The starting design was a 72-residue minibinder directed at a DUF5675 domain-containing protein from Segatella hominis.

Target sequence: MEINLYRQIGTPWGLMGTILVEGILVYRTLEHPTHHLPAGEYKVEIMFNKNYRKKWMESPIDKELINVPMIRKKGARSIKTASRIPFFMPGNGAFTLKHGSIIIGKAGPAGLLLHTLDCYLDLYKVLEGAIGKGEEIRLIIQDIEQNEIPLSSVYLF

Starting design: SLEDLSPEELVLLAYVVASPEGKKDGKPVIPSKEALEEAIKLIRKALKNDPGASDEDIENMVNEIRDAYEEQ

Binder helix 1 lay across target Pro109, Ala110 and Leu112, with its Tyr15 reaching target Trp13, Ala94 and Phe95. Helix 2 added hydrophobic contacts. From helix 3, Asp57 and Glu64 hydrogen-bonded to target His115 and Asn92, respectively, and Glu71 formed a salt bridge with target Lys98. All structures and binding outcomes here were computed, and none was tested experimentally.

## Variant 1

The edit p.Asn60Ser gave a poorer predicted binder than the starting design. Binder Asn60, in helix 3, had made no stable target contact, so no broken interaction explained why the serine variant could not be placed reliably.

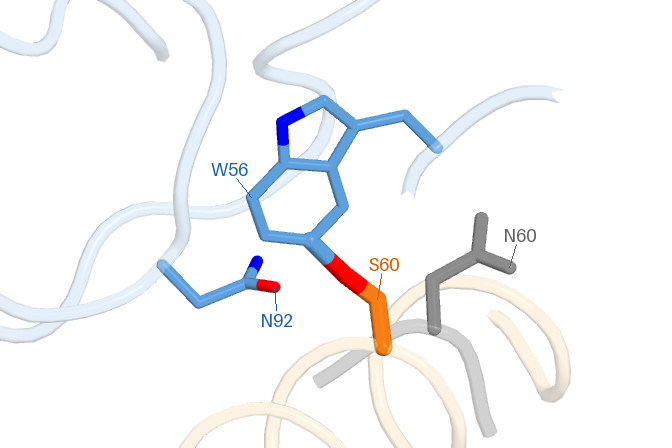
The p.Asn60Ser edit near target Trp56 and Asn92, with the old side chain gray, the new one orange and target residues blue. Only one of the repeated predictions is pictured each time, with dashes for its possible hydrogen bonds; the description keeps to bonds found in a majority of the models.

## Variant 2

With p.Leu12Arg + p.Met61Ala, predicted affinity increased. In helix 1, Leu12 had packed against target Ala110, whereas arginine only grazed Ala110 and Trp13. In helix 3, alanine gave up most of methionine's packing on target Asn92 and Leu112. Binder Asp57 gained contact with target Leu114 and binder Glu64 bonded to the target Gly93 backbone, although the Glu71 salt bridge disappeared. Less bulk may have let helix 3 settle differently, but neither edit was tested alone. Both entered the parent sequence.

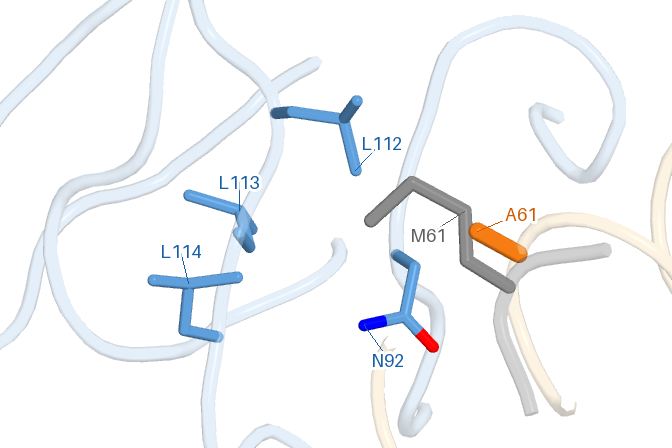
The p.Met61Ala edit beside target Asn92, Leu112 and Leu114.

## Variant 3

A large predicted loss followed p.Glu8Thr. Glu8 in binder helix 1 had rested on target Pro109, and with threonine no dependable binding mode emerged. The shorter, branched residue may have lost that reach or weakened the helix.

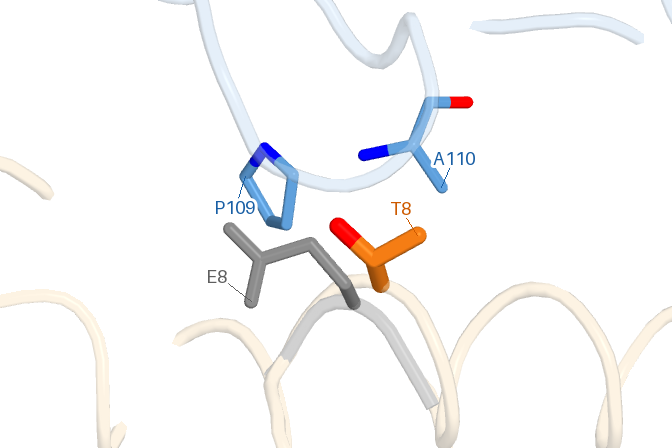
The p.Glu8Thr edit, overlaid on the earlier pose, with target Pro109 and Ala110.

## Variant 4

The pair p.Asp57Glu + p.Glu64Lys was predicted to be highly damaging, and left the pose uncertain. In helix 3, Asp57 had hydrogen-bonded to target Asn92 and the His115 backbone, and Glu64 to the backbone of target Asn92 and Gly93. Lengthening one acid could have misaligned its bonds, while lysine could not replace the other as an acceptor.

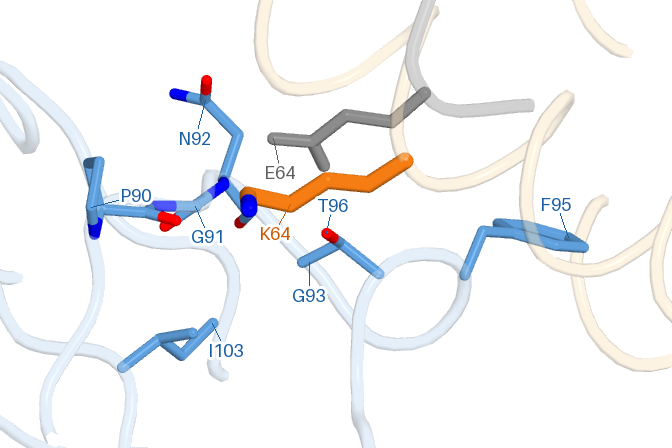
The p.Glu64Lys edit, overlaid on the earlier pose, with target Gly91, Asn92, Gly93 and Thr96.

## Variant 5

Predicted affinity decreased sharply with p.Glu8Gln + p.Asp57Ser, and the binder had no well-defined position. Glutamine kept the length of Glu8, which had contacted target Pro109, but removed its charge. Serine was probably too short to reproduce the bonds from Asp57 to target Asn92 and His115. Either edit could have been responsible.

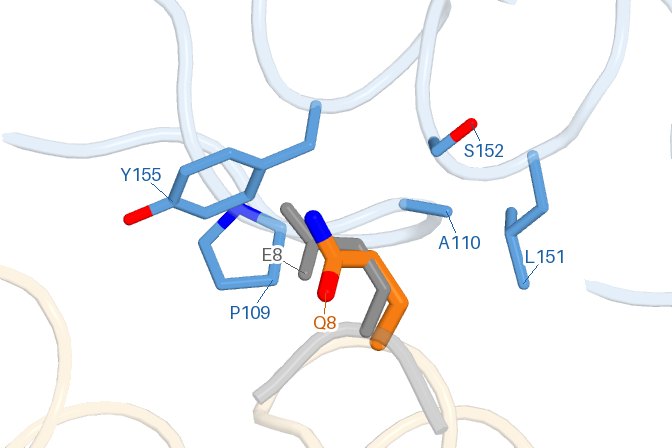
The p.Glu8Gln edit near target Pro109, Ala110 and Tyr155.

## Variant 6

The combination p.Val11Leu + p.Tyr15Phe produced a much poorer predicted binder, with no reliable placement. In helix 1, Val11 had fitted against target Pro109, Ala110 and Leu112, and Tyr15 against target Trp13, Ala94 and Phe95. Although both edits were conservative, leucine may have crowded its site, or the tyrosine hydroxyl may have been needed.

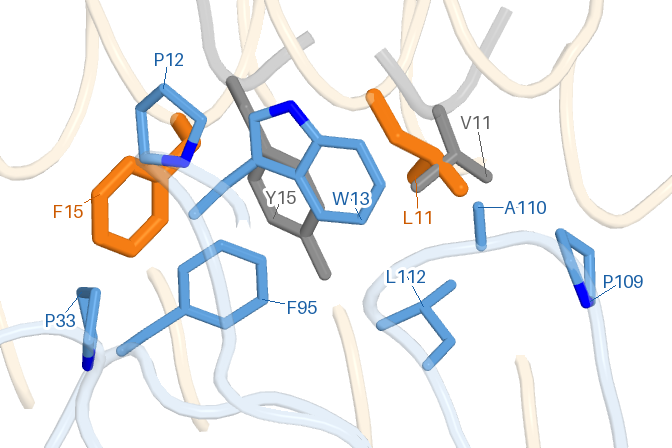
The p.Val11Leu + p.Tyr15Phe edits with target Trp13, Phe95, Pro109, Ala110 and Leu112.

## Variant 7

For p.Asp57Phe + p.Ile65Met, the predicted loss was large and the docking unresolved. Phenylalanine could not supply the side-chain hydrogen bonds that Asp57 had made to target Asn92 and His115. Further along helix 3, flexible methionine may have matched target Phe95 less well than isoleucine had.

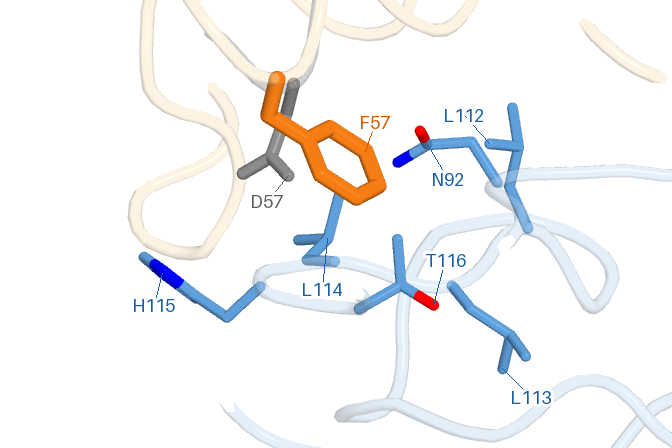
The p.Asp57Phe edit, overlaid on the earlier pose, with target Asn92, Leu114 and His115.

## Variant 8

On its own, p.Asp50Gly was predicted to be strongly damaging. Asp50, in the binder loop after helix 2, had only brushed target Pro109 and Leu114, yet the glycine variant had no credible pose. Such light contacts explained little, though glycine may have loosened the loop.

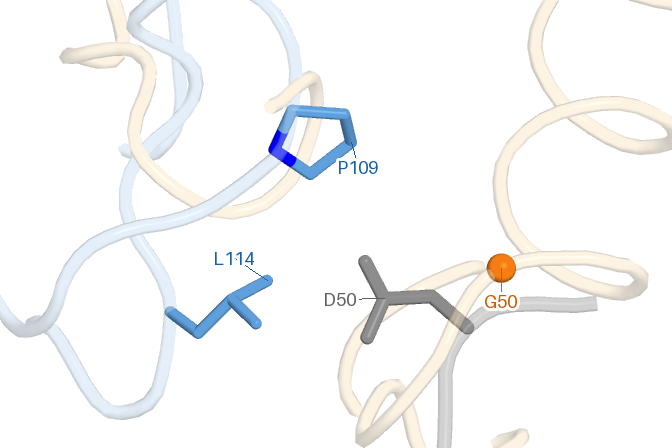
The p.Asp50Gly edit beside target Pro109 and Leu114.

## Variant 9

Introducing p.Ile65Tyr greatly decreased predicted affinity. Ile65 had packed from helix 3 onto target Phe95, and the tyrosine variant could not be positioned with confidence. A large polar ring probably suited this space less well than a compact aliphatic group.

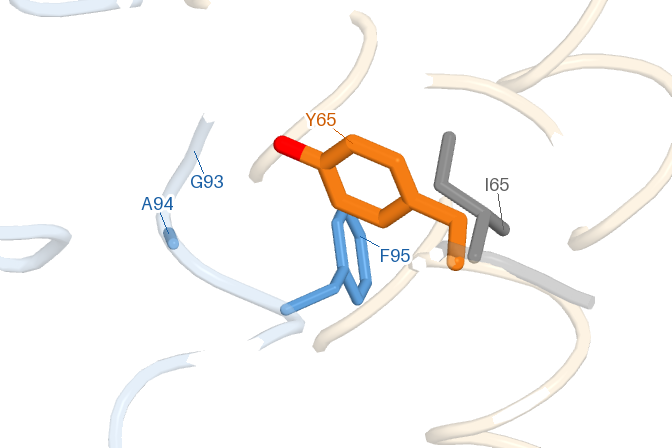
The p.Ile65Tyr edit near target Gly93, Ala94 and Phe95.

## Variant 10

The edits p.Tyr15His + p.Ala61His yielded a far poorer predicted binder whose orientation was uncertain. At position 15, histidine offered a smaller, more polar ring to target Trp13, Ala94 and Phe95. At position 61, it added bulk where alanine had just touched target Asn92. Their effects could not be separated.

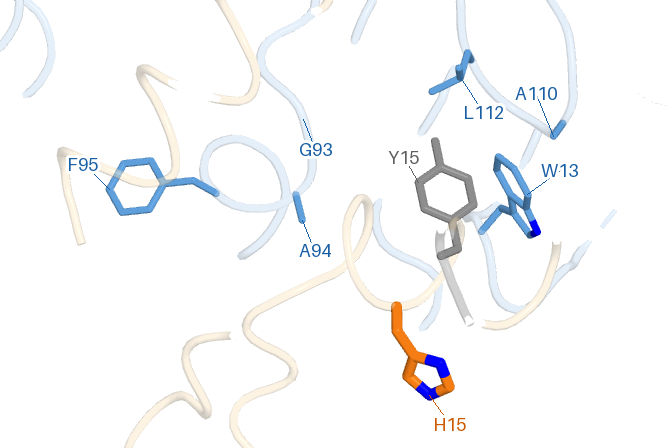
The p.Tyr15His edit among target Trp13, Ala94, Phe95 and Ala110.

## Variant 11

The single edit p.Asp50Tyr was predicted to be advantageous. Where aspartate had been marginal, tyrosine packed against target Gly108, Pro109 and Leu114 and hydrogen-bonded to the Gly108 backbone. A broad ring with a polar tip appeared to suit this mixture of nonpolar surface and accessible backbone. Binder Tyr15 also gained bonds to the backbone of target Ala94 and Gly111, and binder Val11 exchanged target Ala110 for Gly111. Tyr50 was carried forward.

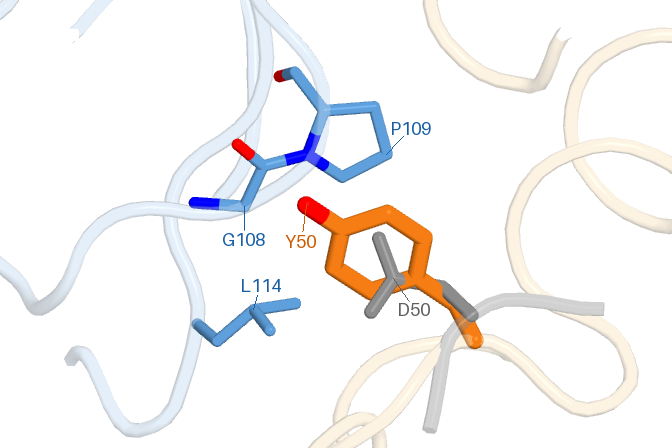
The p.Asp50Tyr edit with target Gly108, Pro109 and Leu114.

## Variant 12

A predicted gain came with p.Ser19Ile + p.Lys23Met. Neither original residue, in the loop after helix 1, had engaged the target consistently. Ile19 packed against target Trp13 and bonded to it through the binder backbone, while Met23 contacted target Trp13, His32, Pro33 and Ala94. Nonpolar side chains plausibly drew the loop onto this ring-rich patch, as binder Gly26 also bonded to target His32 and binder Pro28 reached target Phe95. Binder Asp57 lost its bond to target Asn92. Both edits joined the parent sequence.

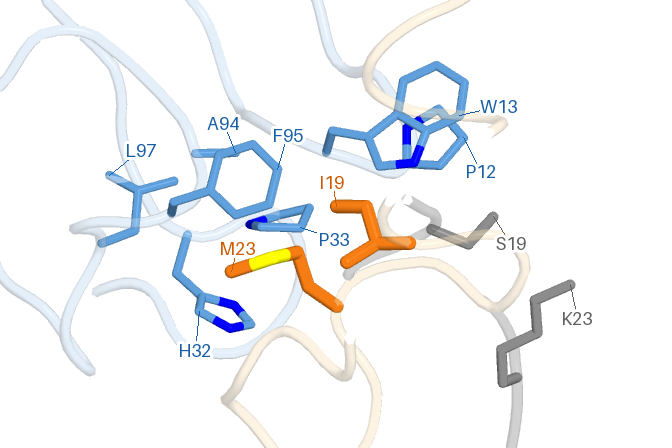
The p.Ser19Ile + p.Lys23Met edits, with the old binder overlaid on the new pose, beside target Trp13, His32, Pro33 and Ala94.

## Variant 13

Combining p.Gly22Glu + p.Tyr50Leu caused a steep decrease in predicted affinity. In the loop after helix 1, glutamate lost glycine's faint contact with target Pro12 and Trp13. Leu50 kept only target Pro109, giving up Leu114 and the Gly108 hydrogen bond. The binder shifted, and Tyr15 lost its bonds to the target backbone. This was consistent with Tyr50 acting as an anchor, although replacing Gly22 could also have strained its loop.

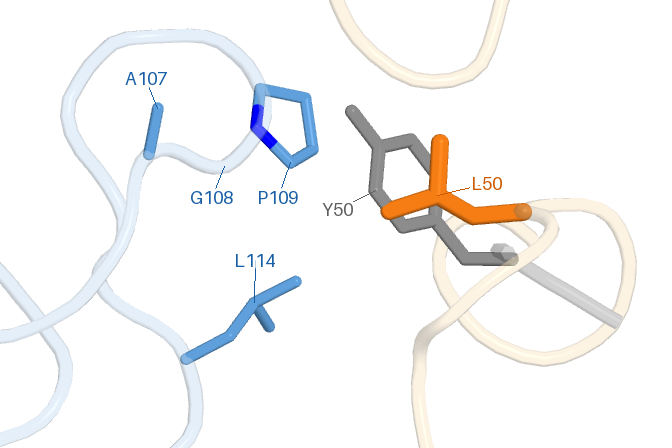
The p.Tyr50Leu edit with target Gly108, Pro109 and Leu114.

## Variant 14

The edit p.Ile19Ala made a much poorer predicted binder. Alanine still touched target Trp13, but the backbone hydrogen bond disappeared, and binder Met23 came away from target Trp13, His32 and Pro33. The larger isoleucine therefore seemed to hold the surrounding loop against the target.

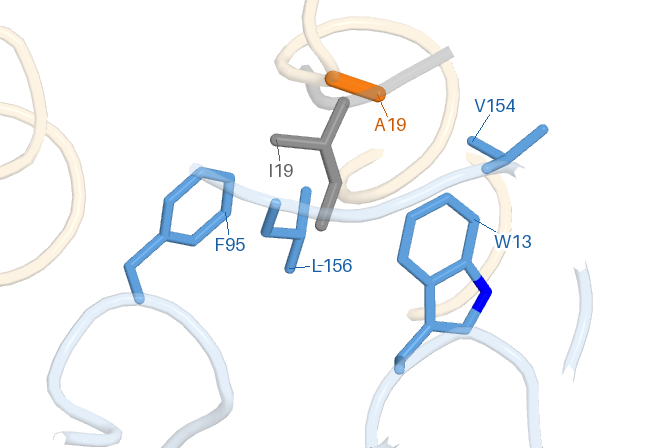
The p.Ile19Ala edit near target Trp13, Phe95 and Leu156.

## Variant 15

Together, p.Val16Ala + p.Asn60Ser gave a better predicted binder. Alanine in helix 1 retained little of valine's packing on target Trp13. In helix 3, Ser60 hydrogen-bonded to target Asn92, which Asn60 had only skimmed, and the binder Ala61 backbone bonded there too. Because p.Asn60Ser alone had been a predicted loss in variant 1, any benefit probably depended on Ala16 or the intervening edits. Both edits were retained.

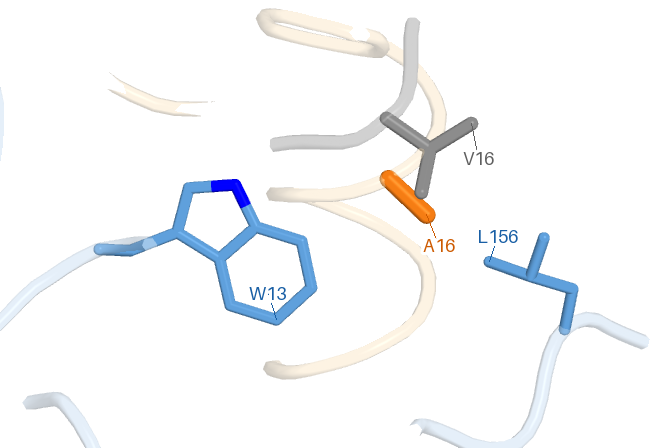
The p.Val16Ala edit beside target Trp13 and Leu156.

## Variant 16

With p.Arg12Leu + p.Ile19Ala, there was a large predicted loss. Leu12 packed on target Trp13, which arginine had only grazed, but Ala19 made no lasting target contact. Binder Met23 again left target His32 and Pro33, and binder Gly26 lost its bond to His32. The resemblance to variant 14 suggested that removing Ile19 was the main cause.

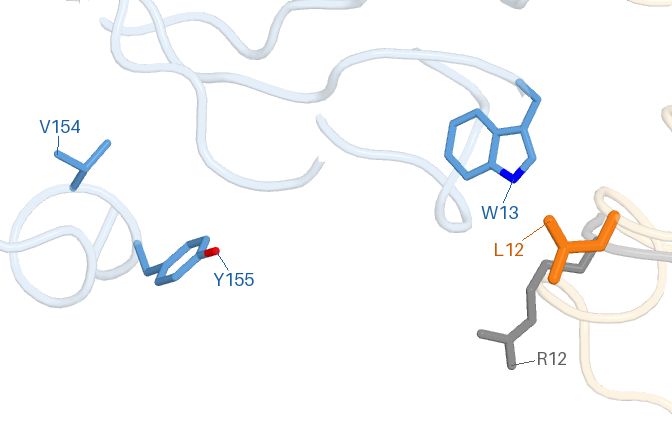
The p.Arg12Leu edit near target Trp13, Val154 and Tyr155.

## The final design and the target's preferences

Variant 15 was the best overall, a far better predicted binder than the starting design, with a confidently modelled interface. It carried p.Leu12Arg + p.Val16Ala + p.Ser19Ile + p.Lys23Met + p.Asp50Tyr + p.Asn60Ser + p.Met61Ala.

Final design: SLEDLSPEELVRLAYAVAIPEGMKDGKPVIPSKEALEEAIKLIRKALKNYPGASDEDIESAVNEIRDAYEEQ

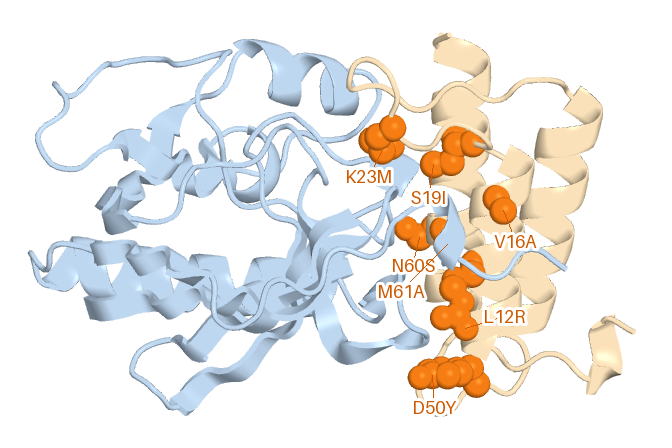
The final complex, with the target pale blue, the binder pale orange and side chains differing from the start as orange spheres.

The predictions favored nonpolar packing bordered by hydrogen bonds to the target backbone. Around target Pro109, Leu112 and Leu114, they favored binder Val11 and Tyr50, whose ring and hydroxyl suited the Gly108 edge. Around target Trp13, Phe95, His32 and Pro33, they favored binder Tyr15, a substantial aliphatic residue at 19, Met23 and a compact Ile65. Along helix 3, the preferred designs kept Asp57 and Glu64 as acceptors for the target backbone at His115 and Asn92–Gly93, with small residues at 60 and 61 facing target Asn92.

The clearest edits to avoid, each predicted to be strongly damaging alone, were threonine at binder position 8, alanine at 19, glycine at 50 and tyrosine at 65. Replacing Val11, Tyr15, Gly22, Asp57 or Glu64 was also disfavored, although that evidence came only from paired edits.